Engineer: The target is a TusA family sulfurtransferase from Sedimentibacter, or possibly one domain of it, and the site is a mostly helical surface with a loop beside it. The binder is a 93-residue minibinder.

The target sequence is: MNTVDTCGMSCPQPVLMTKKSLIENPEGIDIIVDNNVAKGNVQRFLKNAGYNAAIIEKGDVTVIEARK

The starting binder is: SVEAALRRLISYALGPYDLDEDEIKEIRDLLAYVRREAKGSARQRRLADIFSKGLDLVLRARETGDAAATEAEHDKLRAEFLDEYEKFLEEQQ

Predicted starting complex, target first:
């Protein structure tokens, strides 16, 4: 399973990094985000791209598990 | 700059669509600015055109209360904007 770490990145990089990784791994990926704006933007992108997103809170970061 | 205006527009495109009147005004000002300053760039004009279509759909759905008929088209426009924005960034390198 490929994981994309977007911590420290500002908009639009978390979404662009997610999009790029999904092209290479269309079956799904995990995305690490460190803020609520990135979390919402990535979730919105994943929904529009046809993925389900499971949210796992891990203290200072959130892991978004993107699966078809 | 046009780059800064486009960056602000992409943040709106990726964000929630419950825009208030101040946000709508800012988007319109940003789009007018980009169109004025595109300097013959087809890329920058396409970015403004795609975003404008998305804004029109959001505003129409808001006036009619019929979001379901426009959701698929809006999602398509968002994807087109994102693809076009990535090409813009590649040109800046």
């Amino acid at each position: 399973m490929n994981t994309v770490d977007t911590c420290g990145m500002s908009c639009p990089q978390p979404v662009l990094m997610t999009k790029k990784s999904l092209i290479e791994n269309p079956e799904g990926i995990d995305i690490i985000v460190d803020n609520n704006v990135a979390k919402g933007n990535v979730q919105r992108f994943l929904k529009n791209a046809g993925y389900n997103a499971a949210i796992i809170e891990k203290g200072d970061v959130t892991v978004i598990e993107a699966r078809k | 700059s046009v780059e800064a205006a486009l960056r602000r527009l992409i943040s709106y495109a990726l964000g929630p669509y419950d825009l208030d009147e101040d946000e709508i005004k800012e988007i319109r000002d940003l789009l007018a600015y980009v169109r004025r300053e595109a300097k013959g760039s087809a890329r920058q004009r396409r970015l403004a055109d795609i975003f404008s279509k998305g804004l029109d759909l959001v505003l129409r759905a808001r006036e009619t209360g019929d979001a379901a008929a426009t959701e698929a088209e809006h999602d398509k426009l968002r994807a087109e904007f994102l693809d076009e924005y990535e090409k813009f960034l590649e040109e800046q390198q």

How do they meet?

Analyst: Every structure and outcome here comes from computer prediction, with no laboratory measurement. On binder helix 1, I10 rests against the target's loop residue P12, and L14 lies against target P12, V15 and N41. The backbone of binder L14 and G15 hydrogen-bonds to target R44, which also meets binder P16. Along binder helix 4, D75 contacts target N48, L82 sits against target L16, K19 and F45, and D83 and E86 form salt bridges with that same lysine.

Engineer: What does I10→D do, in binder helix 1?

Analyst: That candidate ranks far lower than the starting design, which remains the baseline. Isoleucine covers the nonpolar ring of target P12, whereas with aspartate the binder has no reliable placement. A likely reason is that a carboxylate gives up water there and finds no partner in return.

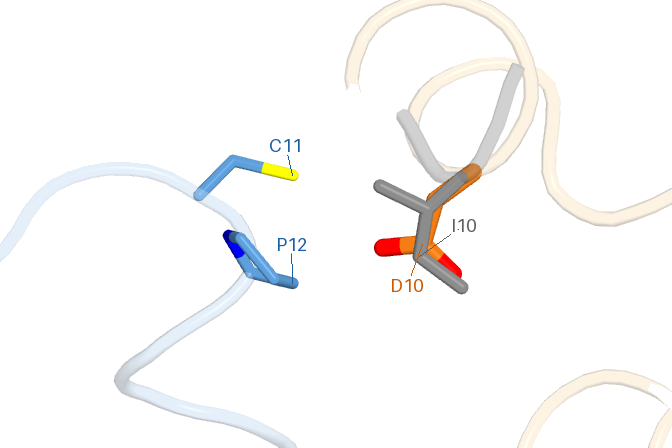
Binder I10→D is overlaid on the baseline pose near target C11 and P12, with the old side chain gray, the new one orange and target residues blue. Dashes in these pictures mark polar contacts in a single prediction; the text follows the consensus of the predictions, so the two can differ.

Engineer: And R62→K, in binder helix 3?

Analyst: The modelled interface improves, and K62 joins the baseline. Neither arginine nor lysine makes lasting contact with the target, and the positive charge is kept, so the contacts don't explain the gain.

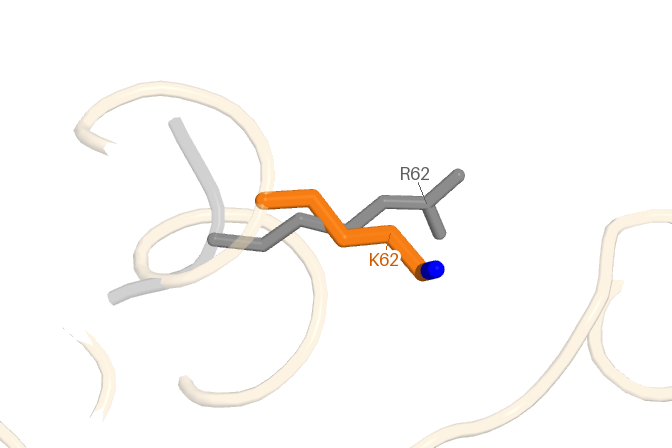
Binder R62→K is shown, with no target residue near enough to draw.

Engineer: How does D75→S fare, in binder helix 4?

Analyst: It is computed to be strongly unfavorable. Aspartate lies against target N48, and with serine no dependable pose emerges. Serine is still polar, but it may be too short to meet the asparagine's amide, or the missing charge may matter.

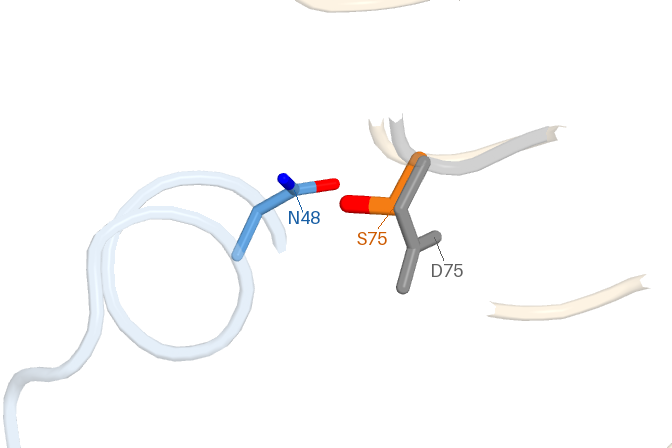
Binder D75→S is overlaid on the baseline pose beside target N48.

Engineer: What about R78→L, on the same helix?

Analyst: The modelled interface deteriorates sharply. Binder R78 is close to target R44, so removing a like charge might seem helpful, yet the leucine candidate cannot be placed with confidence. Arginine's reach and hydrogen-bonding ability may be worth more at this polar patch than the repulsion costs.

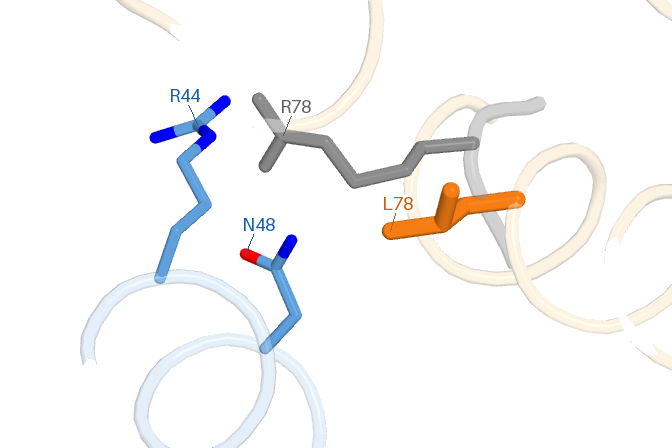
Binder R78→L appears with target R44 and N48.

Engineer: What comes of L82→I, also in binder helix 4?

Analyst: It is predicted to destabilize the complex greatly. Leucine fits against target L16, K19 and F45, while isoleucine only grazes those residues and V15. Binder E86 also loses its packing against target L16 and K19. The two side chains are equal in size, but isoleucine branches nearer the backbone, which suggests that this spot depends on shape as well as hydrophobicity.

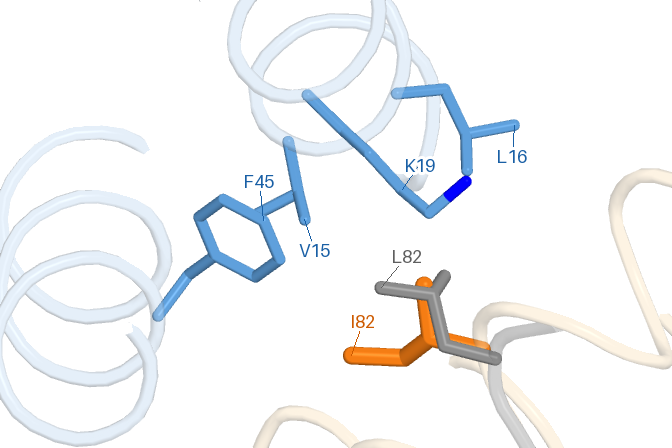
Binder L82→I is shown among target V15, L16, K19 and F45.

Engineer: Over in binder helix 1, how does R7→S compare?

Analyst: It ranks far below the baseline. Arginine only brushes target C11, yet with serine the binder has no trustworthy pose. So light a contact doesn't account for a loss that large, though serine's weaker preference for helices could contribute.

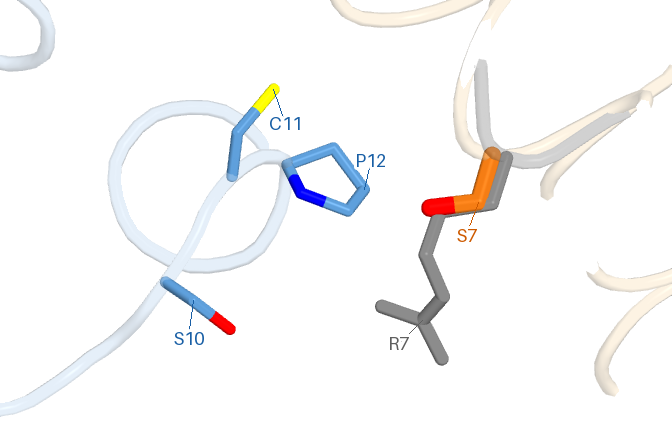
Binder R7→S is overlaid on the baseline pose near target S10, C11 and P12.

Engineer: And R7→H at that position?

Analyst: This too is computed to be highly unfavorable. The faint contact with target C11 gives way to an uncertain placement of the whole binder. Histidine is bulkier than serine, but both lack arginine's length and dependable positive charge, so one of those features may be what counts.

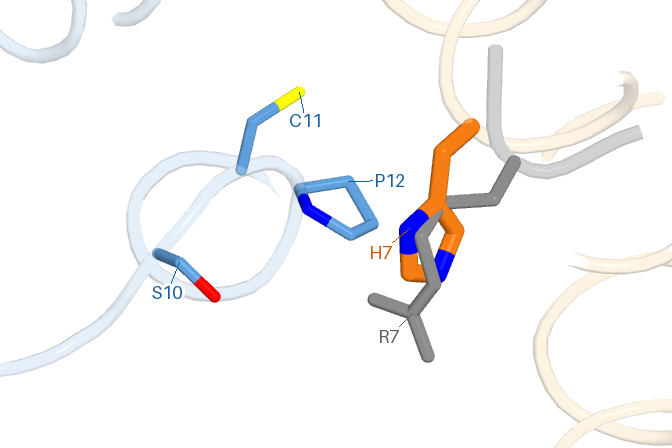
Binder R7→H appears beside target S10, C11 and P12.

Engineer: What happens with E86→Q, in binder helix 4?

Analyst: The modelled interface deteriorates badly. Glutamate lies against target L16 and K19 and forms a salt bridge with the lysine, while the glutamine candidate finds no convincing pose. Because glutamine keeps nearly the same shape, the lost negative charge is the likeliest cause.

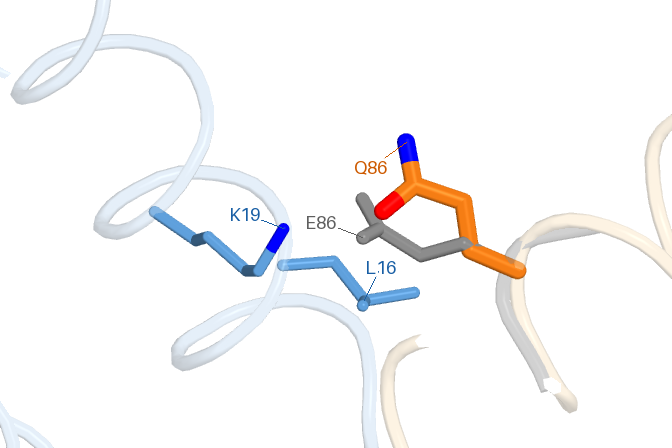
Binder E86→Q is overlaid on the baseline pose with target L16 and K19.

Engineer: How about G15→F, in the loop after binder helix 1?

Analyst: That swap is predicted to destabilize the complex severely. In the baseline, glycine just skims target N41 and R44, and with phenylalanine the binding arrangement is unresolved. There may be no room for a ring, or the turn may need backbone angles that glycine adopts most easily.

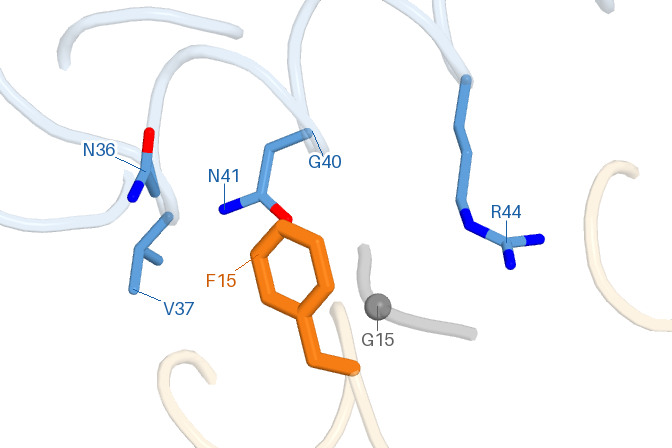
Binder G15→F is shown with target N36, V37, G40, N41 and R44.

Engineer: Where does Y85→W, in binder helix 4, rank?

Analyst: Much lower than the baseline. Tyrosine makes only glancing contact with target P12, and tryptophan leaves the binder without a reliable position. The larger ring system might crowd its surroundings, but the contact alone says little about why.

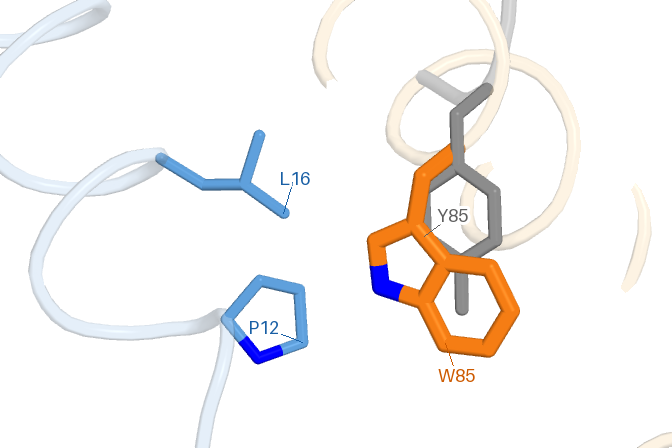
Binder Y85→W appears near target P12 and L16.

Engineer: And if the swap is Y85→R?

Analyst: It is computed to be very unfavorable. The light touch on target P12 is again replaced by an ill-defined complex. Arginine brings charge to a largely nonpolar patch near target K19, but neutral tryptophan also fares poorly, so the shared problem may be losing tyrosine's particular shape.

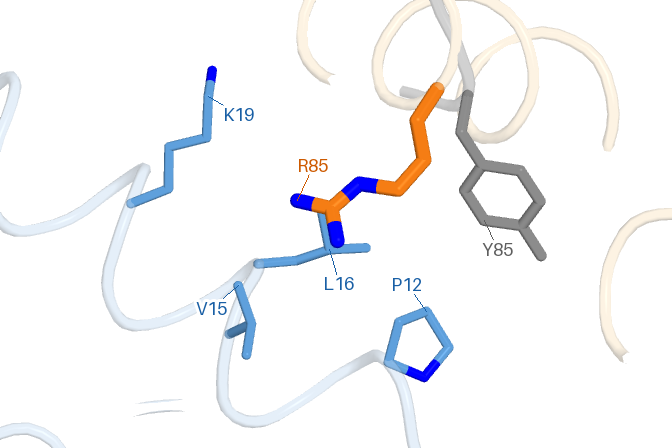
Binder Y85→R is overlaid on the baseline pose with target P12, V15, L16 and K19.

Engineer: What does A79→M do, in binder helix 4?

Analyst: It is predicted to stabilize the complex, so the baseline now carries M79 along with K62. Alanine has no consistent contact with the target, whereas methionine reaches target F45, N48 and A49. Its long, flexible, nonpolar side chain plausibly fills space that alanine leaves empty. Elsewhere, binder R7 gains a hydrogen bond to the backbone of target C11 and binder Y17 gains one to target N48, while binder L82 loses its packing against target L16.

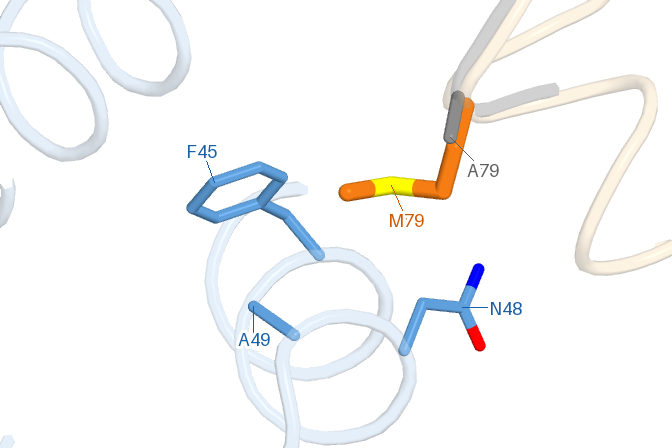
Binder A79→M is shown with target F45, N48 and A49.

Engineer: How does P16→E fare, in the loop after binder helix 1?

Analyst: The candidate ranks far lower. Proline rests against target R44, and glutamate forms a salt bridge with it instead. Binder L82 regains target L16, but binder Y17 loses its hydrogen bond to target N48, and binder M79 comes away from target A49. The new charge pair apparently cannot make up for proline's packing or its stiffening of the loop.

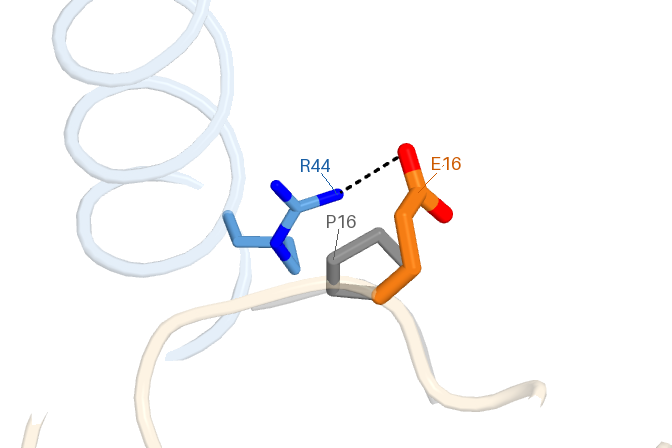
Binder P16→E appears beside target R44.

Engineer: What about I10→A, in binder helix 1?

Analyst: The modelled interface deteriorates markedly. Alanine still meets target P12, as isoleucine does, though binder M79 loses contact with target A49. A methyl group probably covers too little of the proline. Together with the aspartate result, this points to a need for nonpolar bulk here.

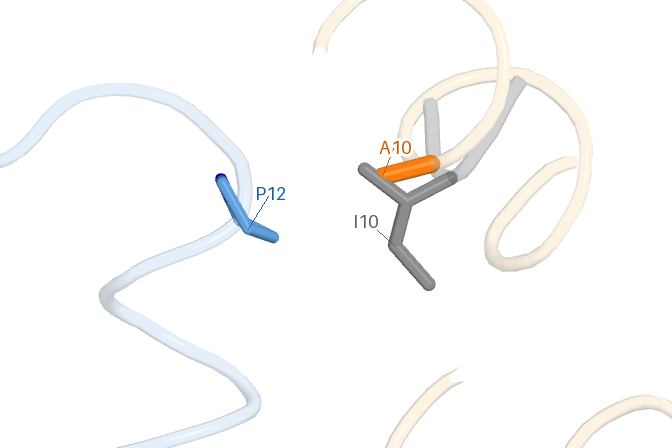
Binder I10→A is shown next to target P12.

Engineer: What comes of Y85→L, in binder helix 4?

Analyst: A large destabilization of the complex is predicted. Tyrosine grazes target P12, while leucine yields no dependable pose. With tryptophan, arginine and leucine all falling short, neither aromaticity, length nor hydrophobicity seems sufficient alone. Tyrosine may offer a specific fit, perhaps partly within the binder's own fold.

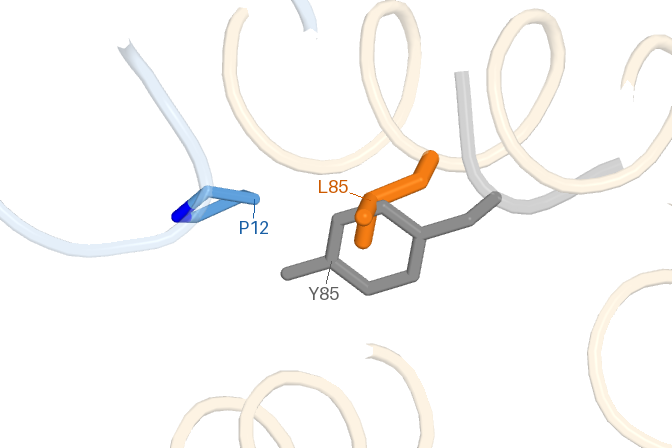
Binder Y85→L appears with target P12.

Engineer: And L57→A, in binder helix 3?

Analyst: It is computed to be favorable, and A57 enters the baseline alongside K62 and M79. Neither leucine nor alanine stays in contact with the target, and the changes appear elsewhere. Binder D75 and R78 gain hydrogen bonds to target N48, and R78 now lies against target R44. In exchange, the hydrogen bonds from binder R7 to target C11 and from binder Y17 to target N48 disappear, as does binder M79's contact with target A49. A smaller side chain may let the helices settle differently, though that is an inference.

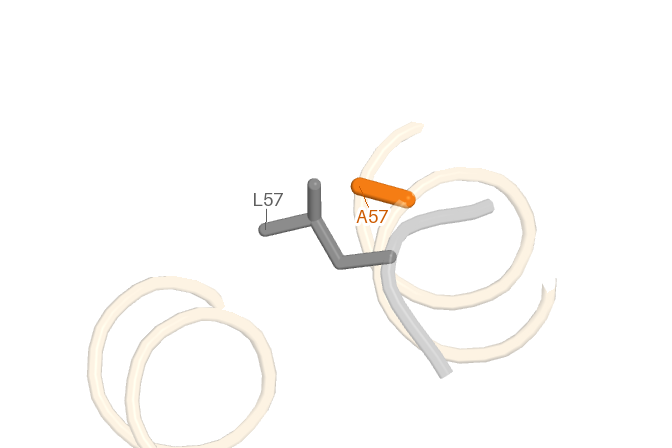
Binder L57→A is shown, with no target residue within drawing range.

Engineer: How does L89→V compare, toward the end of binder helix 4?

Analyst: It ranks about level with the baseline, which keeps L89. Leucine and valine both just brush target L16, so this edge of the interface seems to tolerate a smaller nonpolar side chain.

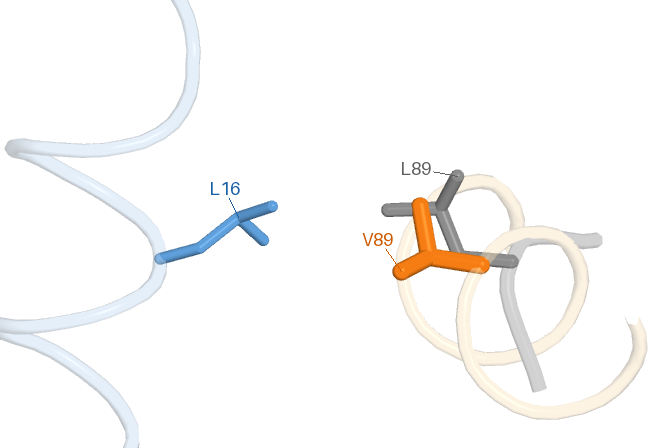
Binder L89→V appears near target L16.

Engineer: What happens with L14→Y, in binder helix 1?

Analyst: The modelled interface deteriorates steeply. Leucine nestles among target P12, V15 and N41 while its backbone hydrogen-bonds to target R44, and the tyrosine candidate has no credible placement. A longer, rigid ring probably overfills that space and could pull the backbone away from the arginine.

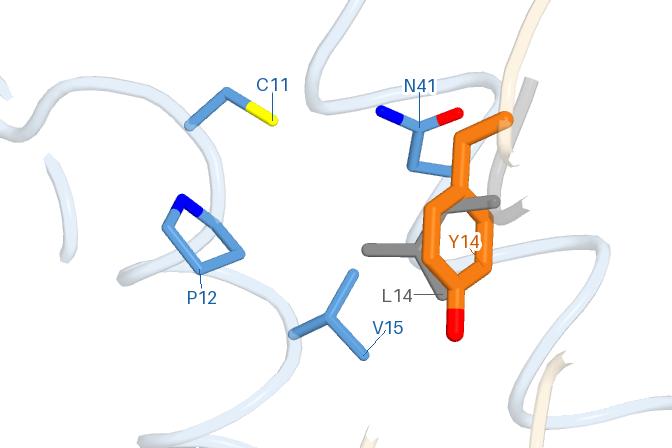
Binder L14→Y is shown among target C11, P12, V15 and N41.

Engineer: Which design comes out best overall?

Analyst: The one carrying R62→K, A79→M and L57→A. It ranks far higher than the start, and its interface is predicted with confidence.

Its sequence is: SVEAALRRLISYALGPYDLDEDEIKEIRDLLAYVRREAKGSARQRRLADIFSKGLDAVLRAKETGDAAATEAEHDKLRMEFLDEYEKFLEEQQ

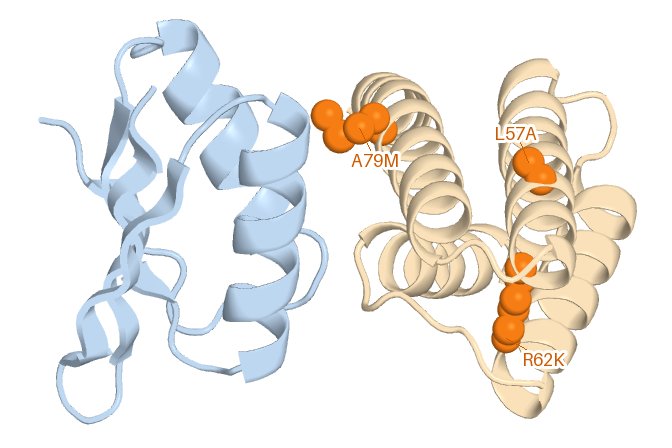
The whole final complex is shown with the target pale blue, the binder pale orange and the changed side chains A57, K62 and M79 as orange spheres.

Engineer: So what does this target want from a binder?

Analyst: The predictions favor closely fitted, largely nonpolar side chains around target P12, V15 and F45. On the binder, that means a bulky aliphatic residue at 10, leucine at 14 and 82, tyrosine at 85, which rests against target P12 in the final design, and methionine's reach at 79.

Around that core, they favor acidic binder residues facing target K19, namely E86 and D83, although no swap tests D83. They also favor hydrogen-bonding partners for target N48, supplied by binder D75 and R78, and the binder's G15 and P16 turn against target R44. Arginine is preferred at binder position 7 despite its light contact, and binder A57 and K62 appear to help indirectly.

The changes to avoid are those computed to be costly: charging or shrinking binder position 10, putting an aromatic ring at 14 or 15, moving the branch at 82, or removing the charged side chains at 7, 75, 78 or 86. The predictions likewise favor keeping tyrosine at 85 and proline at 16, even when replacing that proline offers a new salt bridge.